Questions on a designed minibinder for a bacterial 2Fe-2S iron-sulfur cluster binding domain

The target is a 2Fe-2S iron-sulfur cluster binding domain-containing protein from Bacteria; proteins of this kind typically hold their cluster with cysteine side chains. The binder is a 94-residue minibinder. Every structure and outcome here is computed, and no experiment stands behind any of them.

Target sequence: MLVVFKDVGLEVEATGGENLLELARRAGAPTGSHCGGVCACSKCHVYVTADPGVVTVMQDDERDMLDLAARELRDDSRLSCQTRVVGDGRCEVRISEESFRAYLDDHHEDRGRLVALWRRSR
Starting binder, the first baseline: NKLKKLKKVLNILEKEIEEYEKDPKKDPKSYFYLLVTLAEIIVDRYEELSKEIQKEYSEKIKNALKKLKKYIKDNPDDDFEEIDKKLEKFEKIV

Folding the sequences together gives this model.
Amino acid sequence: MLVVFKDVGLEVEATGGENLLELARRAGAPTGSHCGGVCACSKCHVYVTADPGVVTVMQDDERDMLDLAARELRDDSRLSCQTRVVGDGRCEVRISEESFRAYLDDHHEDRGRLVALWRRSR
Amino acid sequence: NKLKKLKKVLNILEKEIEEYEKDPKKDPKSYFYLLVTLAEIIVDRYEELSKEIQKEYSEKIKNALKKLKKYIKDNPDDDFEEIDKKLEKFEKIV
């Protein structure tokens, strides 16, 4: 099944058990992380639209971290490092501004291109 | 309930910080950002805390600030978004 990163028009084939942060990295989507994917920050924060059963249910640690740390929290907010693809169906991902900026922190050489791409998708 | 959630999340952050301190050269940027996250979570809700809790948590911010300033001194070429503003915000609490 395909996961779509709508901000950048990228798709990636999901193999079972991968999380959305791993998928973003394989797709080349600019999803950041400050904690390396251990649910200790909100910098992998994304917005997910998925059919029922396609992604794992949000657990309390993910919810608590989003509630305390996430910027621009929405009902469809998830931490990409904590959201695994486990079914078939629609899965569309939009990258949060805080995640994009965290990605830029590690990709200074590409900053101009990435900012232009980001603004065009907004 | 809000204090319980805060305490739980801070415990998670402190455990991760301790793990990085065992081998700080492994991933020094993650260590830095864990410290920033811990301080920001406290600072964002500091005024809503009782004075007893404020006193306890100000010590956590002081400790994080000391470690953050050392990291910055040791890594002068690293560029961190808005770090000067964040440090000023943390310093006002302590």
């Amino acid at each position: 099944m395909l996961v779509v990163f709508k901000d950048v028009g990228l798709e990636v084939e999901a193999t079972g058990g991968e999380n959305l942060l791993e998928l973003a990295r394989r797709a080349g989507a600019p999803t950041g992380s400050h904690c390396g994917g251990v649910c200790a920050c909100s910098k992998c924060h994304v917005y997910v639209t998925a059919d029922p059963g396609v992604v794992t249910v949000m657990q309390d640690d993910e919810r608590d971290m989003l509630d305390l740390a996430a910027r621009e929290l929405r009902d469809d907010s998830r931490l990409s490092c904590q959201t695994r693809v486990v079914g078939d169906g629609r899965c569309e991902v939009r990258i949060s501004e805080e995640s994009f900026r965290a990605y830029l922190d590690d990709h200074h050489e590409d900053r101009g291109r990435l900012v232009a791409l980001w603004r065009r998708s907004r | 309930n809000k204090l319980k959630k805060l305490k739980k999340v801070l415990n998670i952050l402190e455990k991760e910080i301790e793990e990085y301190e065992k081998d700080p050269k492994k991933d020094p940027k993650s260590y830095f950002y864990l410290l920033v996250t811990l301080a920001e979570i406290i600072v964002d809700r500091y005024e809503e805390l009782s004075k007893e809790i404020q006193k306890e948590y100000s010590e956590k911010i002081k400790n994080a600030l000391k470690k953050l300033k050392k990291y910055i001194k040791d890594n002068p070429d690293d560029d961190f978004e808005e770090i000067d503003k964040k440090l000023e915000k943390f310093e006002k609490i302590v």

The site joins a loop, from His34 to Cys41, to a helical stretch, from Asp60 to Ala69, that is rich in aspartate but also offers Met65 and Leu68. Arg101 and Asp105 lie at its edge. The binder meets it mainly with helices 1 and 2.

If you tried Y33H in the binder, what outcome for binding would you anticipate? Tyr33, in helix 2, packs on target His34 and hydrogen-bonds to target Asp105.

Result: Essentially no change is predicted, and the baseline stays as it is. His33 still packs on His34 and now hydrogen-bonds to it, while the Asp105 bond goes. One polar contact probably makes up for the other.

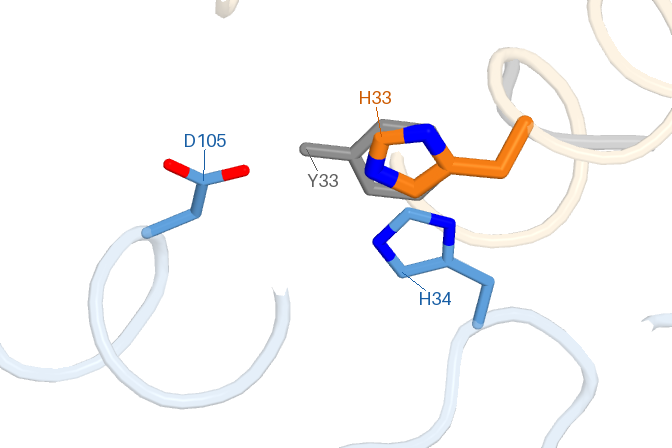
Close-up of Y33H with target His34 and Asp105; the old side chain is gray, the new one orange and the target's residues blue. In every panel, a dashed line is a polar contact in that particular model; the text follows the consensus of the predictions, so the two can differ.

Categorise E16H: affinity-enhancing, affinity-reducing, or affinity-neutral. Glu16, in helix 1, packs on target Val38.

Result: Affinity-neutral, by prediction, so the baseline is kept. His16 packs on Val38 just as Glu16 did, which may be why little changes. Elsewhere, binder Glu40 gains salt bridges with target Lys43 and Arg71, while Ser30 loses its hydrogen bond to the backbone of His34.

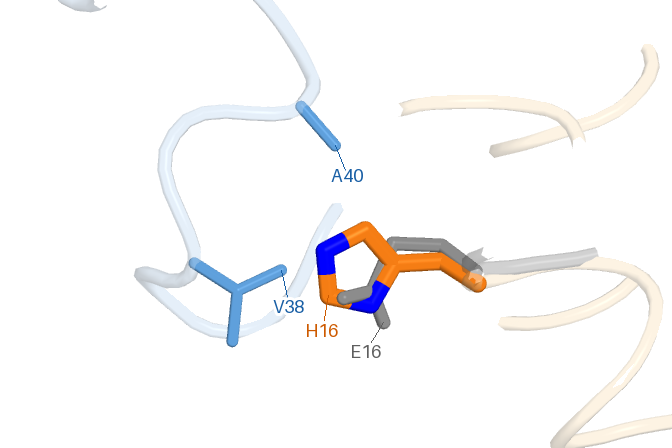
Close-up of E16H with target Val38 and Ala40.

Could you say whether Y33R is a favourable change for binding the target? The baseline still has Tyr33, with its packing on His34 and its hydrogen bond to Asp105.

Result: No, it is predicted to be unfavourable, and the baseline stands. Arg33 packs on His34 and forms a salt bridge with target Asp106, yet contacts are lost elsewhere: Lys5 with Leu68, Val9 with Asp64, and Ser30 with the His34 backbone. The new charge pair seemingly doesn't repay those losses.

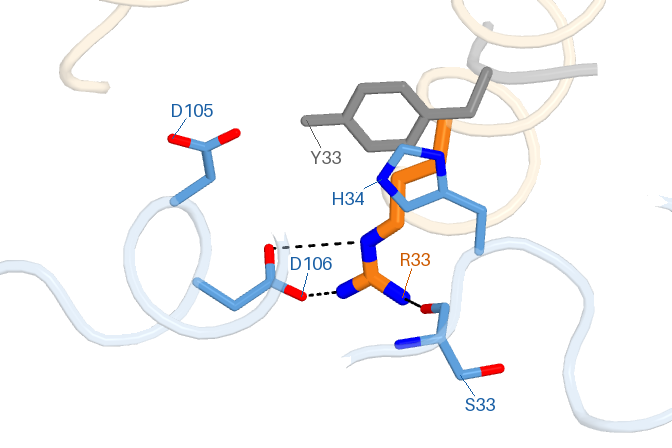
Close-up of Y33R with target Ser33, His34, Asp105 and Asp106.

What does K5N do to the binder's affinity for the target? Lys5, in helix 1, packs on target Asp64 and Leu68 and forms a salt bridge with target Asp67.

Result: It lowers it, by a large predicted margin, and the baseline is unchanged. Asn5 keeps only the packing on Asp64. Asparagine carries no charge, so the loss of the salt bridge is a likely cause.

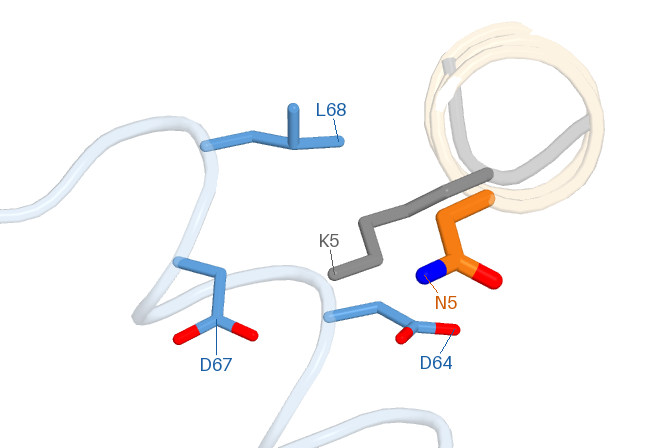
Close-up of K5N with target Asp64, Asp67 and Leu68.

If you tried V9L/T37F/D44K in the binder, what outcome would you anticipate? Val9, in helix 1, packs on Asp64, Met65 and Leu68. In helix 2, Thr37 makes only slight contact with Ala40 and Cys41, and Asp44 has no lasting contact with the target.

Result: A steep decline is predicted, so this candidate is set aside. The model doesn't place the altered binder reliably, so its new contacts can't be read, and neither the cause nor the share of each replacement can be told.

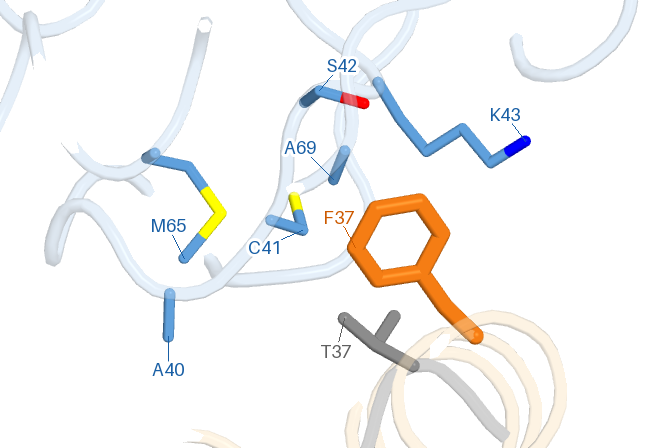
Close-up of T37F with target Ala40, Cys41, Ser42, Lys43, Met65 and Ala69.

Categorise E16D/Y33F/D79F: affinity-enhancing, affinity-reducing, or affinity-neutral. Glu16 packs on Val38, Tyr33 packs on His34 and hydrogen-bonds to Asp105, and Asp79, in a loop, lightly touches target His108.

Result: Affinity-reducing, according to the prediction; the baseline remains. Asp16 makes only slight contact with Val38 and Ala40. Phe33 still packs on His34 but, lacking a hydroxyl, loses the Asp105 bond. Phe79 gains packing on His108. The weaker contacts at 16 and 33 may matter, but the three changes can't be separated.

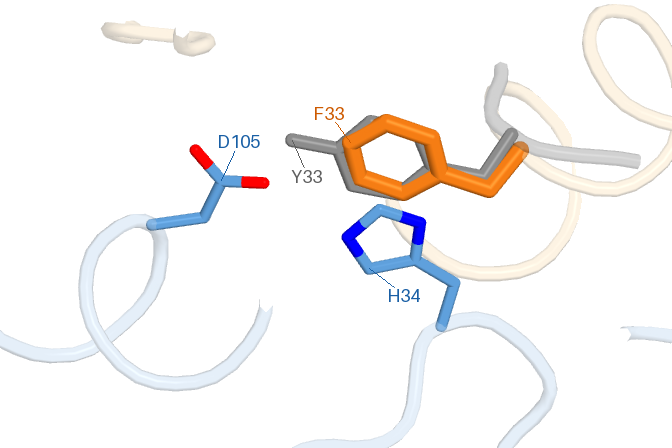
Close-up of Y33F with target His34 and Asp105.

Would K8Q/S30F/E81I be a favourable change for binding? Lys8, in helix 1, forms salt bridges with target Asp61 and Asp64. Ser30, in helix 2, hydrogen-bonds to the backbone of His34. Glu81, in a loop, pairs with target Arg101 but sits near Asp105, which has the same charge.

Result: No, the prediction is unfavourable, and the baseline holds. Gln8 only grazes Asp64. Phe30 packs on His34, Cys35 and Val38, while Ile81 packs on Leu104 and makes a backbone hydrogen bond to Asp105. Lost salt bridges at 8 and 81 may outweigh the added packing, though no single replacement can be blamed.

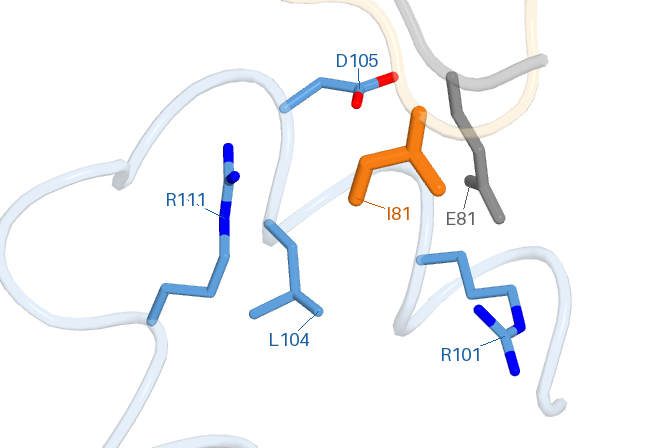
Close-up of E81I with target Arg101, Leu104, Asp105 and Arg111.

What does K8A/I12D/E16A do to the binder's affinity? All three sites are in helix 1: Lys8 bridges Asp61 and Asp64, Ile12 lightly touches Cys39 and Asp61, and Glu16 packs on Val38.

Result: It lowers it, in the model's estimate, and the baseline is retained. Ala8 has no lasting contact, Asp12 stays close to Asp61, and Ala16 is left with faint contact to Val38 and Ala40. Removing a positive charge and adding a negative one beside aspartates probably hurts, but the shares are unknown.

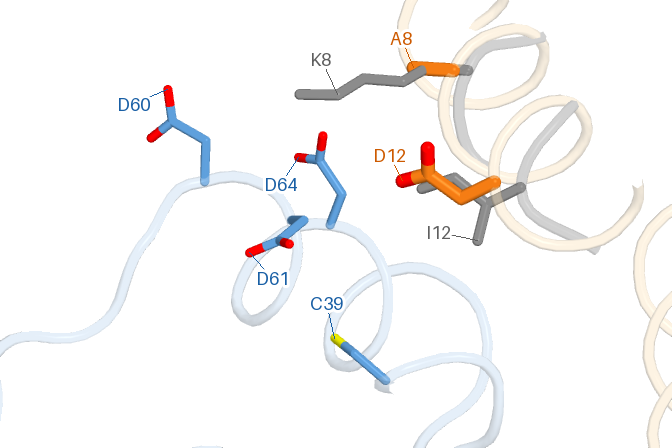
Close-up of K8A and I12D with target Cys39, Asp60, Asp61 and Asp64.

If you tried L13F/E16F/R45N, what would you expect for binding? Leu13, in helix 1, packs on Ala40 and Glu16 on Val38. Arg45, in helix 2, packs on Leu68 and hydrogen-bonds to its backbone.

Result: A decline is predicted, and the baseline doesn't move. Phe13 packs on Ala40 and Met65, and Phe16 on Val38 and Ala40, but Asn45 hardly reaches Leu68. The shorter side chain at 45 may cost more than the rings bring, though the trio hides which change matters.

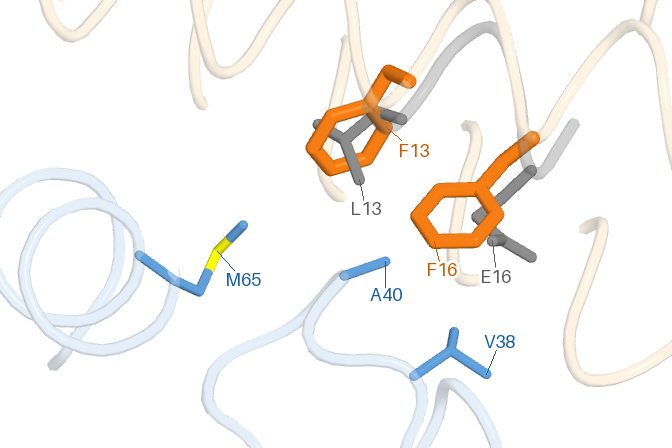
Close-up of L13F and E16F with target Val38, Ala40 and Met65.

Categorise K5N/R45M/E81K: affinity-enhancing, affinity-reducing, or affinity-neutral. Lys5 packs on Asp64 and Leu68 and bridges Asp67, Arg45 holds Leu68 and its backbone, and Glu81 pairs with Arg101 near Asp105.

Result: Affinity-reducing, as predicted, with the baseline kept. Asn5 again retains only Asp64, Met45 barely meets Leu68, and Lys81 has no lasting contact. The loss of charge at 5 fits the earlier K5N result, but the other two changes can't be judged from this candidate.

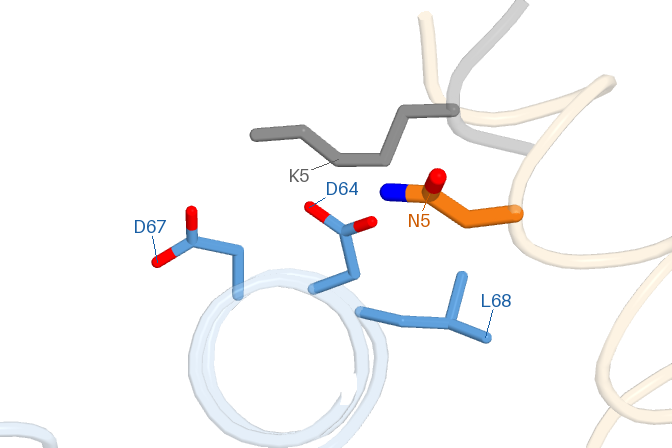
Close-up of K5N, from the K5N/R45M/E81K candidate, with target Asp64, Asp67 and Leu68.

Is S30I a favourable change for binding the target? Ser30 hydrogen-bonds to the backbone of His34.

Result: Yes, strongly favourable by prediction, and S30I joins the baseline. Ile30 gives up that hydrogen bond and packs on Cys35. A larger nonpolar side chain probably suits this spot better than a small polar one.

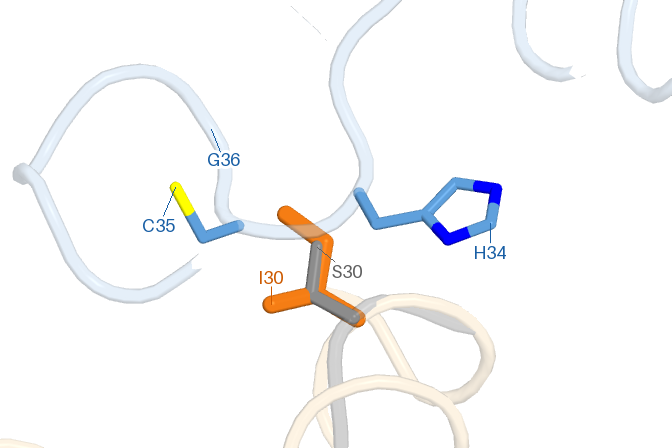
Close-up of S30I with target His34, Cys35 and Gly36.

What does T37F do to affinity when it is made alone on the new baseline? Thr37 touches Ala40 and Cys41 only lightly.

Result: It lowers it, the model predicts, so Thr37 stays. Phe37 packs on Ala40, Cys41, Met65 and Ala69, but Lys5 loses Leu68, Val9 loses Asp64 and Tyr33 loses its bond to Asp105. The bulky ring may disturb neighbouring contacts more than it helps.

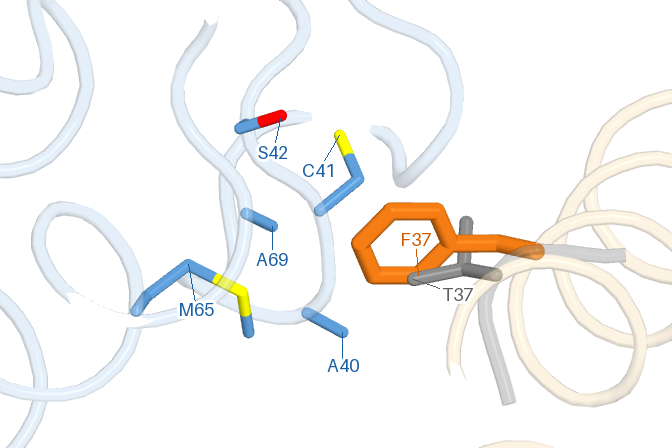
Close-up of T37F with target Ala40, Cys41, Ser42, Met65 and Ala69.

If you tried K8E/K29H/L34V, what outcome would you anticipate? Lys8 bridges Asp61 and Asp64. In helix 2, Lys29 has no lasting contact and Leu34 lightly touches Cys35 and Ala40.

Result: A large decline is predicted, and the baseline is untouched. Glu8 only brushes Asp64, His29 still contacts nothing steadily, and Val34 packs on Cys35. Placing a negative charge near aspartates is a plausible cause, though it wasn't tested alone.

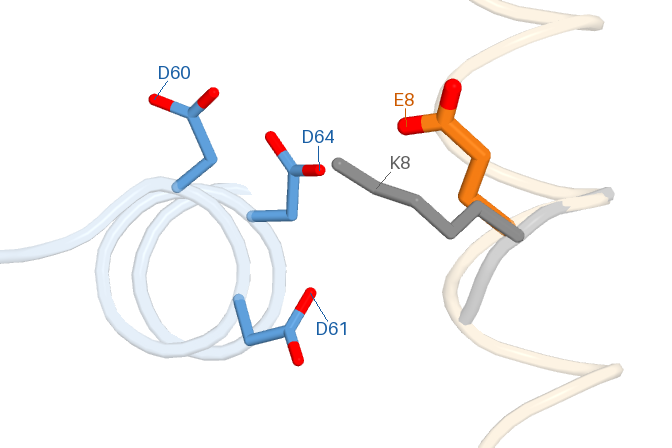
Close-up of K8E with target Asp60, Asp61 and Asp64.

Categorise Y33H/D44K/R45H: affinity-enhancing, affinity-reducing, or affinity-neutral. Tyr33 packs on His34 and bonds to Asp105, Asp44 has no lasting contact, and Arg45 packs on Leu68 and hydrogen-bonds to its backbone.

Result: Affinity-enhancing, by prediction, and all three replacements enter the baseline. His33 keeps the packing on His34, and His45 keeps both contacts with Leu68. Lys44 now hydrogen-bonds to the backbone of Ala70, and Thr37 packs on Cys41, though Lys5 no longer packs on Leu68. The new bond at 44 may help, but the gain belongs to the set.

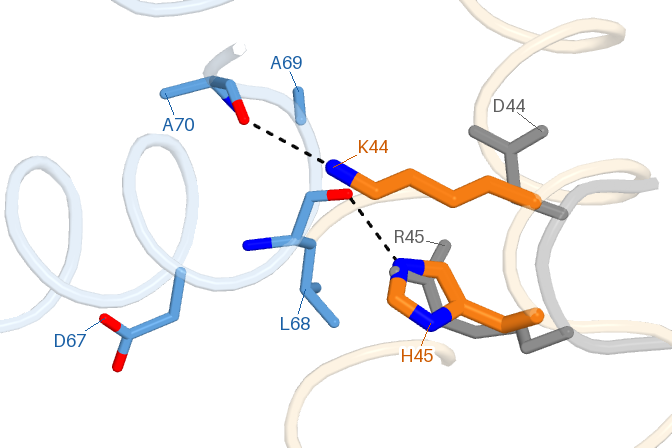
Close-up of R45H and D44K with target Asp67, Leu68, Ala69 and Ala70.

Is E16H favourable on this updated baseline? Glu16 still packs on Val38.

Result: Neither favourable nor harmful, the prediction says, so Glu16 remains. His16 packs on Val38 too, and this like-for-like contact probably explains the tie, as it did before.

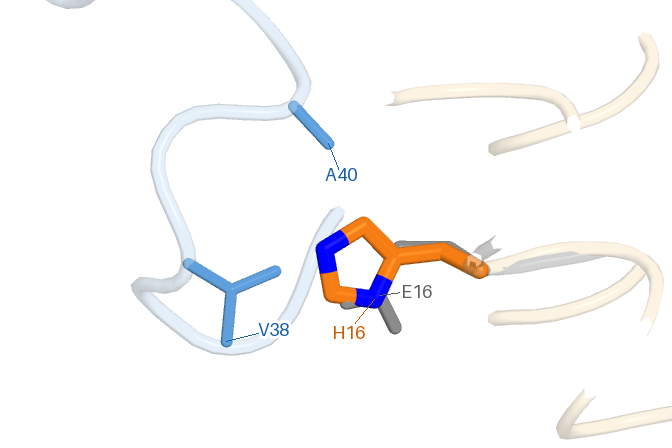
Close-up of E16H on the updated baseline with target Val38 and Ala40.

What does N11K/T37F/Y71F do to the binder's affinity? Thr37 now packs on Cys41, while Asn11, in helix 1, and Tyr71, in helix 3, have no lasting contact with the target.

Result: It lowers it, in prediction, and the baseline stays. Phe37 packs on Ala40, Cys41, Ser42, Met65 and Ala69, while Lys44 shifts its hydrogen bond from the backbone of Ala70 to that of Leu68. Lys11 and Phe71 still touch nothing steadily. The fall agrees with T37F alone, but the contacts don't settle the cause.

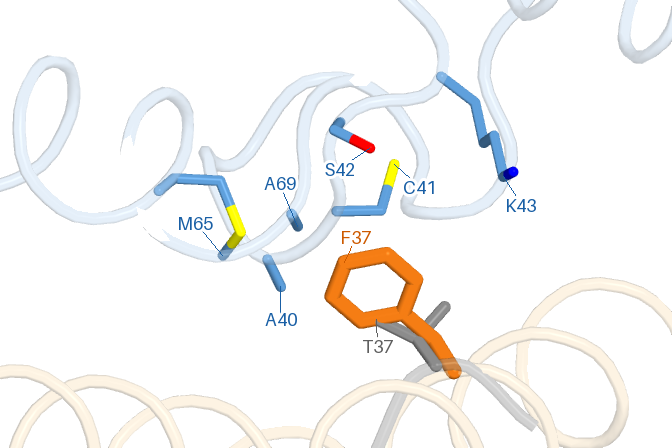
Close-up of T37F, from the N11K/T37F/Y71F candidate, with target Ala40, Cys41, Ser42, Lys43, Met65 and Ala69.

The overall best design is therefore the start carrying S30I/Y33H/D44K/R45H, predicted to bind far better than the start did.

Final binder: NKLKKLKKVLNILEKEIEEYEKDPKKDPKIYFHLLVTLAEIIVKHYEELSKEIQKEYSEKIKNALKKLKKYIKDNPDDDFEEIDKKLEKFEKIV

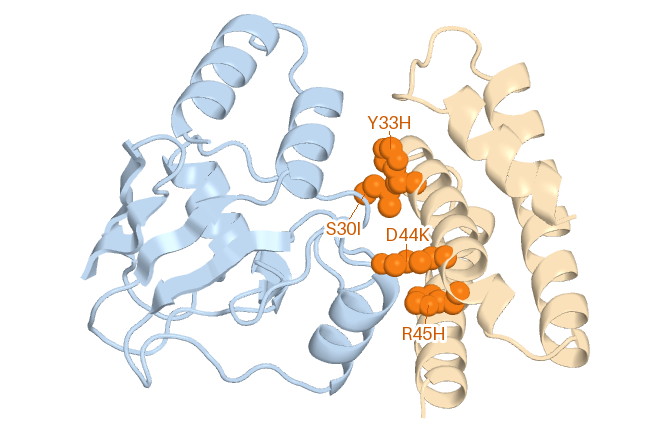
The whole final complex, with the target pale blue, the binder pale orange and the side chains that differ from the start shown as orange spheres.

What does this target want from a binder? The predictions favor positive charge in helix 1 facing the aspartates. Lys5 has the clearest support, since K5N alone is costly. Lys8 bridges Asp61 and Asp64, and glutamine, alanine and glutamate there all appear in losing candidates, though never alone. Nearby, Val9 and Leu13 supply nonpolar packing on Met65, Leu68 and Ala40.

In helix 2, position 30 favors isoleucine against Cys35; phenylalanine there was tried only in a losing group, so its own effect is unknown. Position 33 accepts tyrosine or histidine beside His34, but arginine is predicted to be worse. Position 37 favors threonine, because phenylalanine loses ground despite wider packing. Lys44 and His45, which reach the backbone of Ala70 and Leu68, are supported only as part of a set. Position 16 tolerates glutamate or histidine against Val38, and position 81 remains unresolved.

The things to avoid, on these predictions, are losing the positive charge at 5, putting negative charge near Asp61 and Asp64, and assuming that more contact always means better binding.